# Nanobody variants against helicase BlpT

A leucine at the end of a helix was the hub of this site on helicase BlpT, meeting the starting nanobody's CDR1, framework and CDR3. All structures and changes in binding described here were predicted by computation, and none was measured.

Target sequence: MEDKELITNATQLLSELNKSFQSCKQGRADDIRLQELQNTTLQELKKAEKLNNSILIDLEKFYQRTSLLIGLGSLKLNDQARTAWRNYDKFHYEHVKHVLTLYGPVFGF

Starting nanobody: QLQLVESGGGLVQAGGSMRLSCAASRNIANPVLGWHRQAPGKQRELVAKIEGTVPEYADSVKGRFTISRDNTKNTVYLQMNSLKVEDTAVYYCAAFDFSDGRMYWGQGTQVTVSS

The predicted pose of the binder on its target:
Amino acid sequence: MEDKELITNATQLLSELNKSFQSCKQGRADDIRLQELQNTTLQELKKAEKLNNSILIDLEKFYQRTSLLIGLGSLKLNDQARTAWRNYDKFHYEHVKHVLTLYGPVFGF
Amino acid sequence: QLQLVESGGGLVQAGGSMRLSCAASRNIANPVLGWHRQAPGKQRELVAKIEGTVPEYADSVKGRFTISRDNTKNTVYLQMNSLKVEDTAVYYCAAFDFSDGRMYWGQGTQVTVSS
Repeated sequence: MEDKELITNATQLLSELNKSFQSCKQGRADDIRLQELQNTTLQELKKAEKLNNSILIDLEKFYQRTSLLIGLGSLKLNDQARTAWRNYDKFHYEHVKHVLTLYGPVFGF
Repeated sequence: QLQLVESGGGLVQAGGSMRLSCAASRNIANPVLGWHRQAPGKQRELVAKIEGTVPEYADSVKGRFTISRDNTKNTVYLQMNSLKVEDTAVYYCAAFDFSDGRMYWGQGTQVTVSS
């Protein structure tokens, strides 16, 4: 019930980011890296029926690596893609980071 | 929580060299470390980053700049050779720590290259 809604919401948010990213990507190294992260993560969400530890780890890896590309890397996003990223960032903080801290996980990303 | 302090900036003639240093207030486990710069009227841009031992450079500085780190001193360096007037900017040290998922920025150091 709640897990299925969360997976649907995560999928919608990542799909909107991917869609908006298509309009501003230019084939630079960081564009290729983000496209690969999105493809891998969306594929895992497509298979998922609940937010188990495997999916939470995939979403956290996606979040950390994308944050790196936006913050430290040379990735250039337009306003639409930045908005899509902020929407995912909010969802991730509320529903992925929160849950991971309840389990007390050891991350090695 | 993590503080980054840049040093080594200043005035240098075109063709000259300069080394920037960035000291971190604690050991940085699993970081990506980098240097960005911002010239007057321009957006901040990546200059160099290093993840583990693998460096990556902006095209405009390849062959002239070298990023390195010394984990025993919690310090990252940018060696800048063959400096051009176009390299004039405020240079910012940056760190991304995978353990907390956060970006950290230094205050910046001015590099001015005169002709």

Numbering is sequential along each chain and follows no antibody scheme. That leucine, target Leu72, lay against binder Val32, His36 and Met103, and its backbone hydrogen-bonded to His36. Binder Phe96 and Phe98 covered the target helix from Gln64 to Leu68, while binder Leu46 rested on the loop beyond it. Binder Lys49, Glu51 and Glu56 formed salt bridges with target Asp30, Arg65 and Arg33, respectively. Each variant carried one replacement in the binder and was compared with the running best, initially the starting nanobody.

1. F96Y left predicted binding about the same and was not kept. In CDR3, Phe96 had lain against target Gln64, Ser67 and Leu68. Tyrosine stayed on Leu68 and hydrogen-bonded to the Gln64 backbone, which may have offset the lost packing.

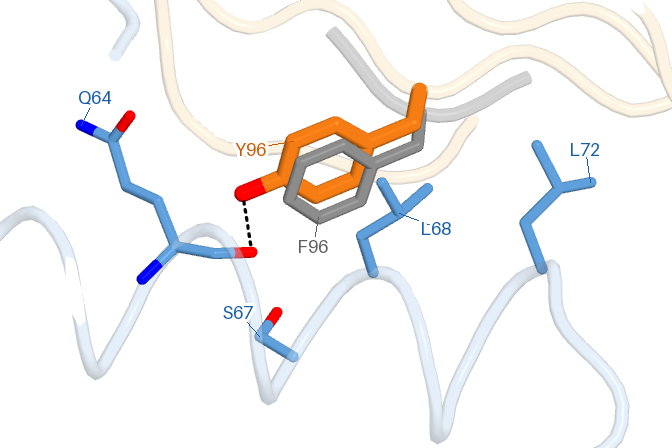
F96Y, with the old side chain in gray, the new one in orange, and target Gln64, Ser67, Leu68 and Leu72 in blue. These views use one predicted model apiece and draw its polar contacts as dashes; a bond that most other predictions lack is treated as absent in the text.

2. E56Q made the nanobody far less likely to bind, by the model. Glu56 in CDR2 had paired with target Arg33, despite lying near the like-charged Asp30. The variant could not be placed reliably on the target. Glutamine is similar in shape but neutral, so the salt bridge probably outweighed the repulsion.

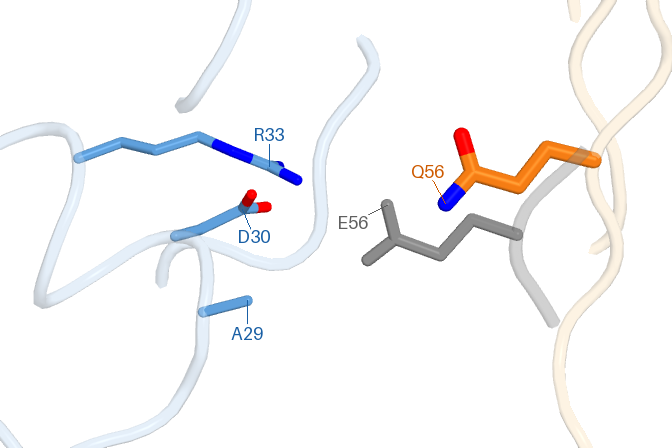
E56Q beside target Ala29, Asp30 and Arg33.

3. With L33I, predicted affinity was essentially unchanged, and the running best stood. Both isomers only grazed target Leu72 from this CDR1 position, so moving the branch point apparently mattered little.

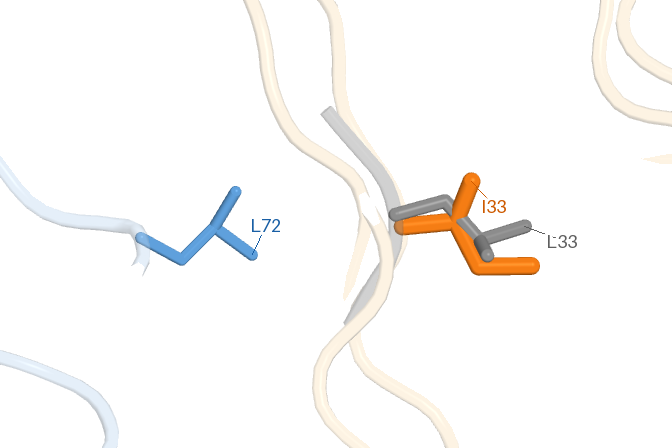
L33I with target Leu72.

4. E56Y was predicted to diminish binding. Tyrosine removed the charge that had paired with target Arg33, and no dependable binding arrangement emerged. This again suggested a need for an acid, although the contacts did not explain why tyrosine cost less than glutamine.

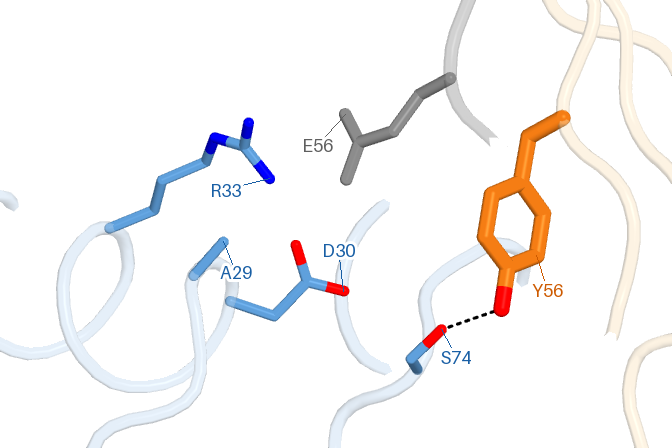
E56Y near target Ala29, Asp30, Arg33 and Ser74.

5. F98N sharply reduced predicted binding. In CDR3, Phe98 had rested on target Gln64, Arg65 and Leu68, with its backbone hydrogen-bonded to Gln64. The variant's placement was uncertain, but a small polar amide presumably could not cover the same surface as the ring.

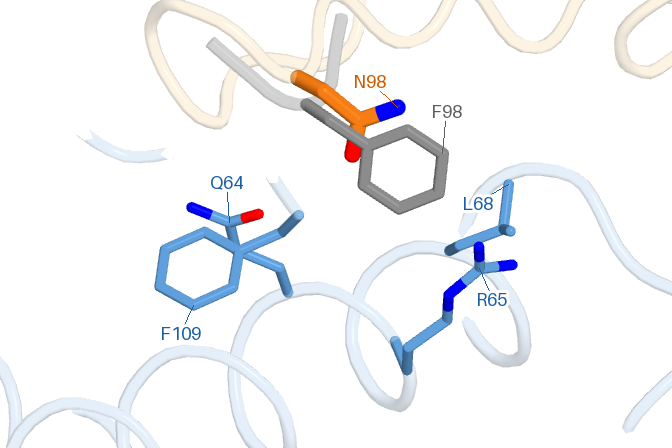
The F98N variant laid onto the earlier design's pose, with target Gln64, Arg65, Leu68 and Phe109.

6. Predicted affinity was far lower with G34R. Gly34 in CDR1 had only brushed target Leu72, and the arginine variant yielded no trustworthy complex. A long, charged side chain probably had no room beside that leucine.

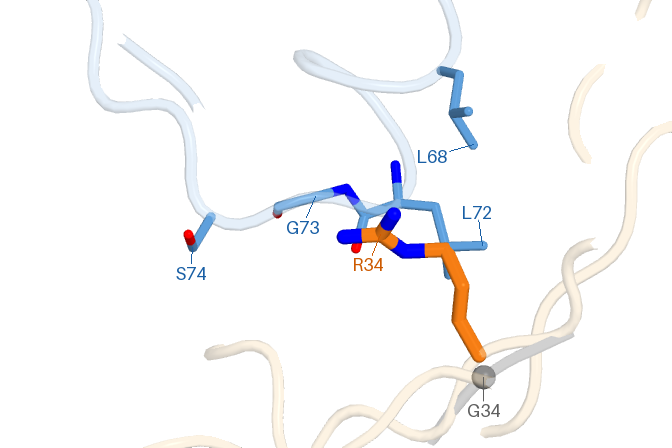
The G34R variant superimposed on the earlier design's pose, with target Leu68, Leu72, Gly73 and Ser74.

7. F98E was predicted to diminish binding severely. The ring that had covered target Gln64, Arg65 and Leu68 was gone, and the nanobody's position became doubtful. Although glutamate could in principle pair with Arg65, charge seemed no substitute for broad nonpolar contact.

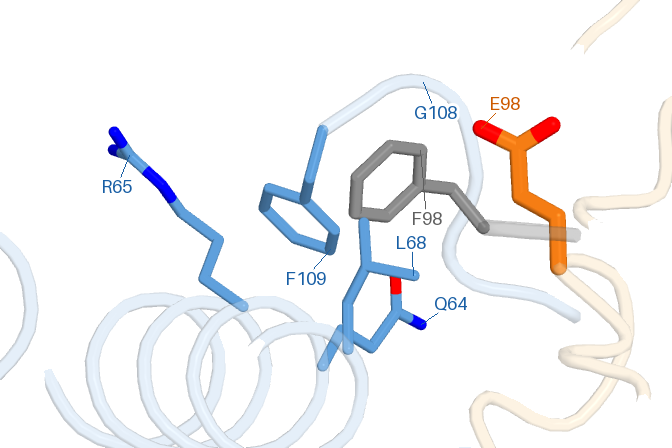
F98E among target Gln64, Arg65, Leu68, Gly108 and Phe109.

8. G101A improved the modelled interface, and this variant became the running best. Gly101 in CDR3 had made no lasting contact with the target, whereas alanine reached target Tyr63. A methyl group against an aromatic side chain plausibly supplied the gain, and alanine may also have steadied the loop.

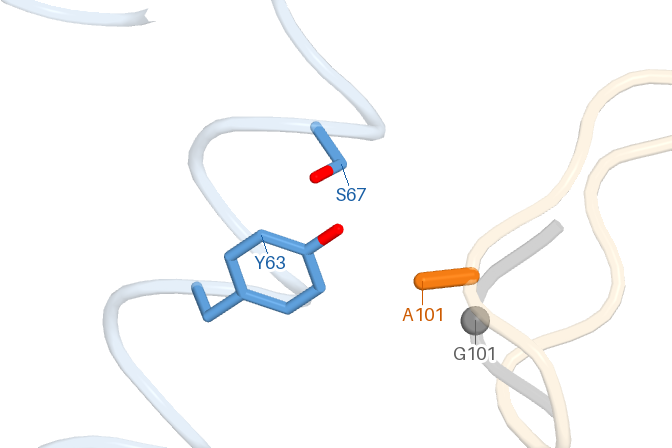
G101A with target Tyr63 and Ser67.

9. With G34F, the modelled interface deteriorated greatly. Where glycine had scarcely met target Leu72, phenylalanine pressed against both Leu68 and Leu72, but the nanobody shifted. Binder Val32 came off Leu72, binder His36 lost its hydrogen bond to that residue's backbone, and binder Leu46 left target Gly73. The ring appeared to make its contacts by prying others apart.

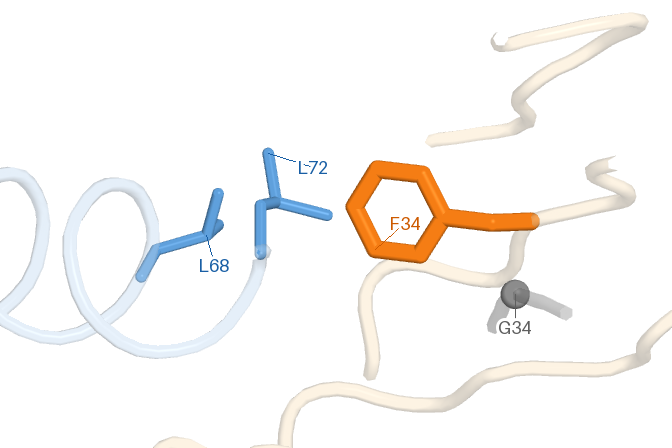
G34F beside target Leu68 and Leu72.

10. D100T made no appreciable difference to predicted affinity and was not carried forward. Neither aspartate nor threonine consistently touched the target from this CDR3 position, which suggested that the charge was dispensable.

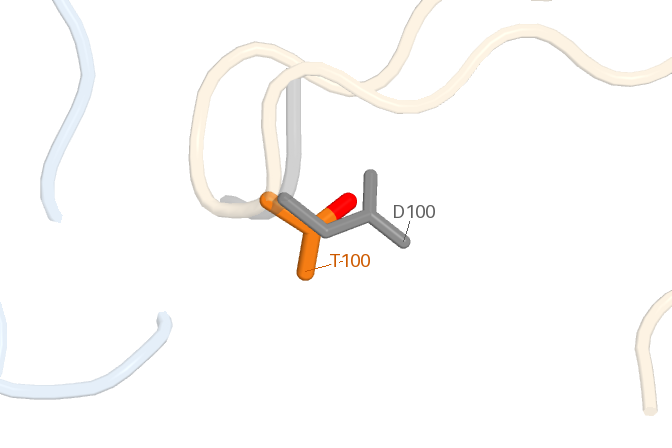
D100T, with no target residue close enough to be drawn.

11. P31M was predicted to boost binding greatly, and it joined G101A in the running best. The contacts did not explain this, since neither proline nor methionine at this CDR1 position engaged the target steadily. Removing proline's backbone constraint may have let the loop settle more favorably.

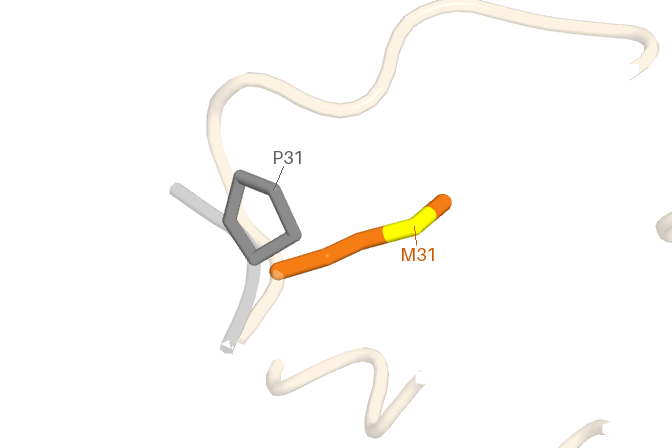
P31M, without any target residue near enough to show.

12. F98N, now made alongside Met31 and Ala101, again gave much lower predicted affinity. Asparagine kept the backbone hydrogen bond to target Gln64 and a contact with target Gly108, but lost the ring's packing against Gln64, Arg65 and Leu68. This pointed to the side chain as the main contribution of Phe98.

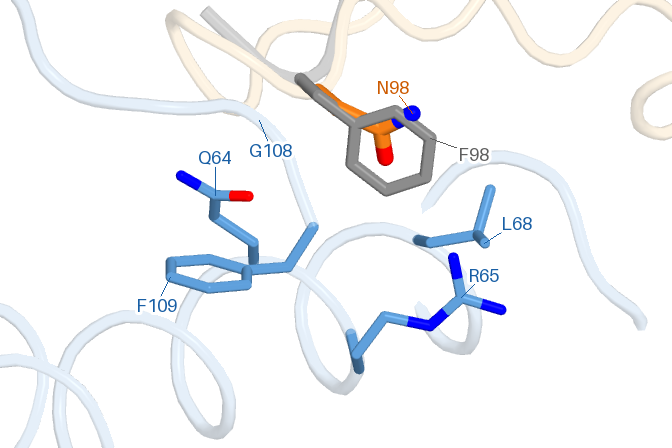
F98N with target Gln64, Arg65, Leu68, Gly108 and Phe109.

13. By the model, the G34D variant was much less likely to bind. Glycine had lightly touched target Leu72, while aspartate left the complex without a reliable geometry. Basic, aromatic and acidic replacements had all fared poorly here, making lack of space the likeliest shared cause.

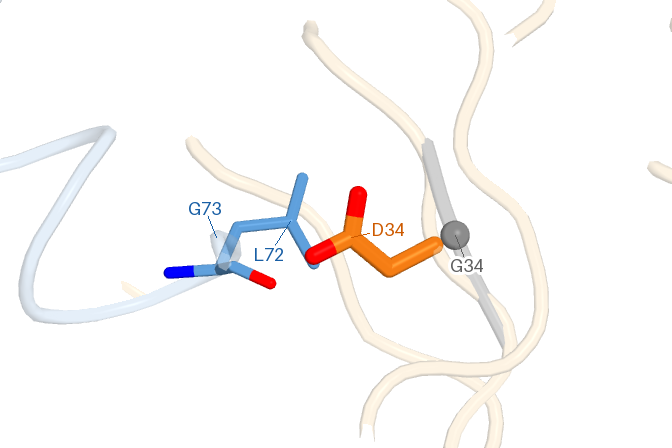
The G34D variant overlaid on the earlier design's pose, with target Leu72 and Gly73.

14. Predicted affinity was higher with M103T, which entered the running best. Threonine preserved the contacts that this CDR3 methionine had made with target Gly71 and Leu72, and added a hydrogen bond to the Leu72 backbone. Helix ends often expose unpaired backbone groups, which may be why a short hydroxyl-bearing side chain suited the spot.

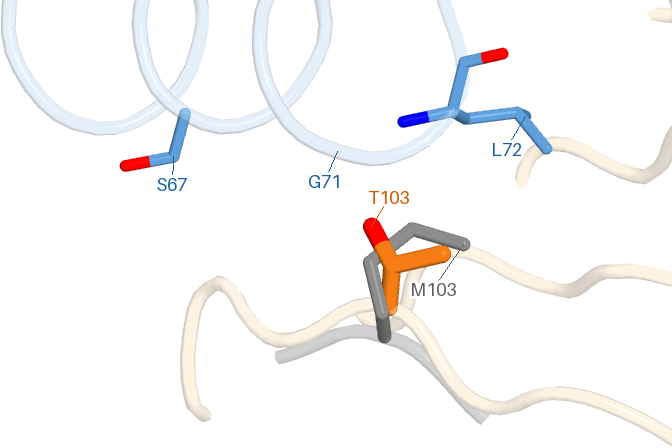
M103T near target Ser67, Gly71 and Leu72.

15. F96M reduced predicted binding. In the running best, Phe96 contacted target Ser67, Leu68 and Leu72, and methionine retained Ser67 and Leu68 but lost Leu72. Given that tyrosine had been tolerated, a flat ring seemed to fit this surface better than a flexible chain.

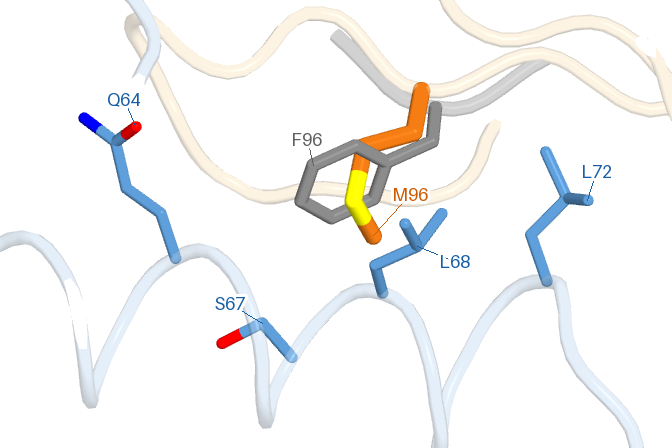
F96M with target Gln64, Ser67, Leu68 and Leu72.

16. The modelled interface deteriorated with A101Y, so alanine stayed. Alanine had touched only target Tyr63, while tyrosine also reached target Glu60, Gln64 and Lys97 and hydrogen-bonded to Glu60. However, binder Thr103 lost its hydrogen bond to the target Leu72 backbone, suggesting that the large ring disturbed the seating of CDR3.

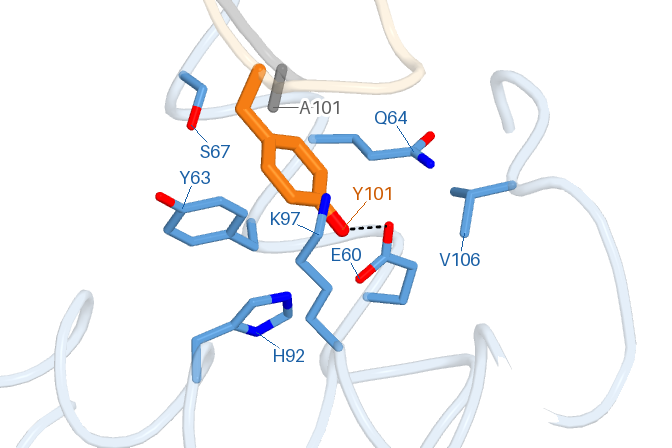
A101Y among target Glu60, Tyr63, Gln64, Ser67, His92, Lys97 and Val106.

The best design overall combined P31M, G101A and M103T. Its predicted affinity was far higher than that of the starting nanobody, and its interface was modelled with confidence.

Final nanobody: QLQLVESGGGLVQAGGSMRLSCAASRNIANMVLGWHRQAPGKQRELVAKIEGTVPEYADSVKGRFTISRDNTKNTVYLQMNSLKVEDTAVYYCAAFDFSDARTYWGQGTQVTVSS

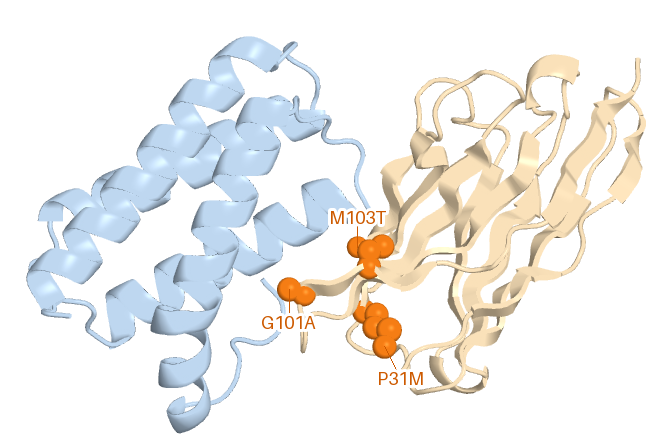
The whole final complex, with the target in pale blue, the binder in pale orange and the side chains that differ from the start as orange spheres.

The predictions favored a binder that fitted closely around target Leu68 and Leu72. Binder Val32 and an aromatic ring at position 96 covered these leucines, while His36 and Thr103 hydrogen-bonded to the target Leu72 backbone. Along the helix, the preferred binder residues were a small alanine at 101, against target Tyr63, and phenylalanine at 98, which lay against target Gln64 and Gly108 in the final complex. Binder Glu56 supplied the favored negative charge opposite target Arg33, and binder Glu51 paired with target Arg65, although it was never varied, nor were Val32 and His36. Methionine was strongly preferred to proline at binder position 31, apparently through an indirect effect.

On the binder, the predictions argued against neutralizing Glu56, exchanging Phe98 for a polar or acidic residue, removing the ring at 96, enlarging Gly34, or placing a bulky ring at 101. Added contacts were not favored when they came at the expense of the hydrogen bonds to target Leu72.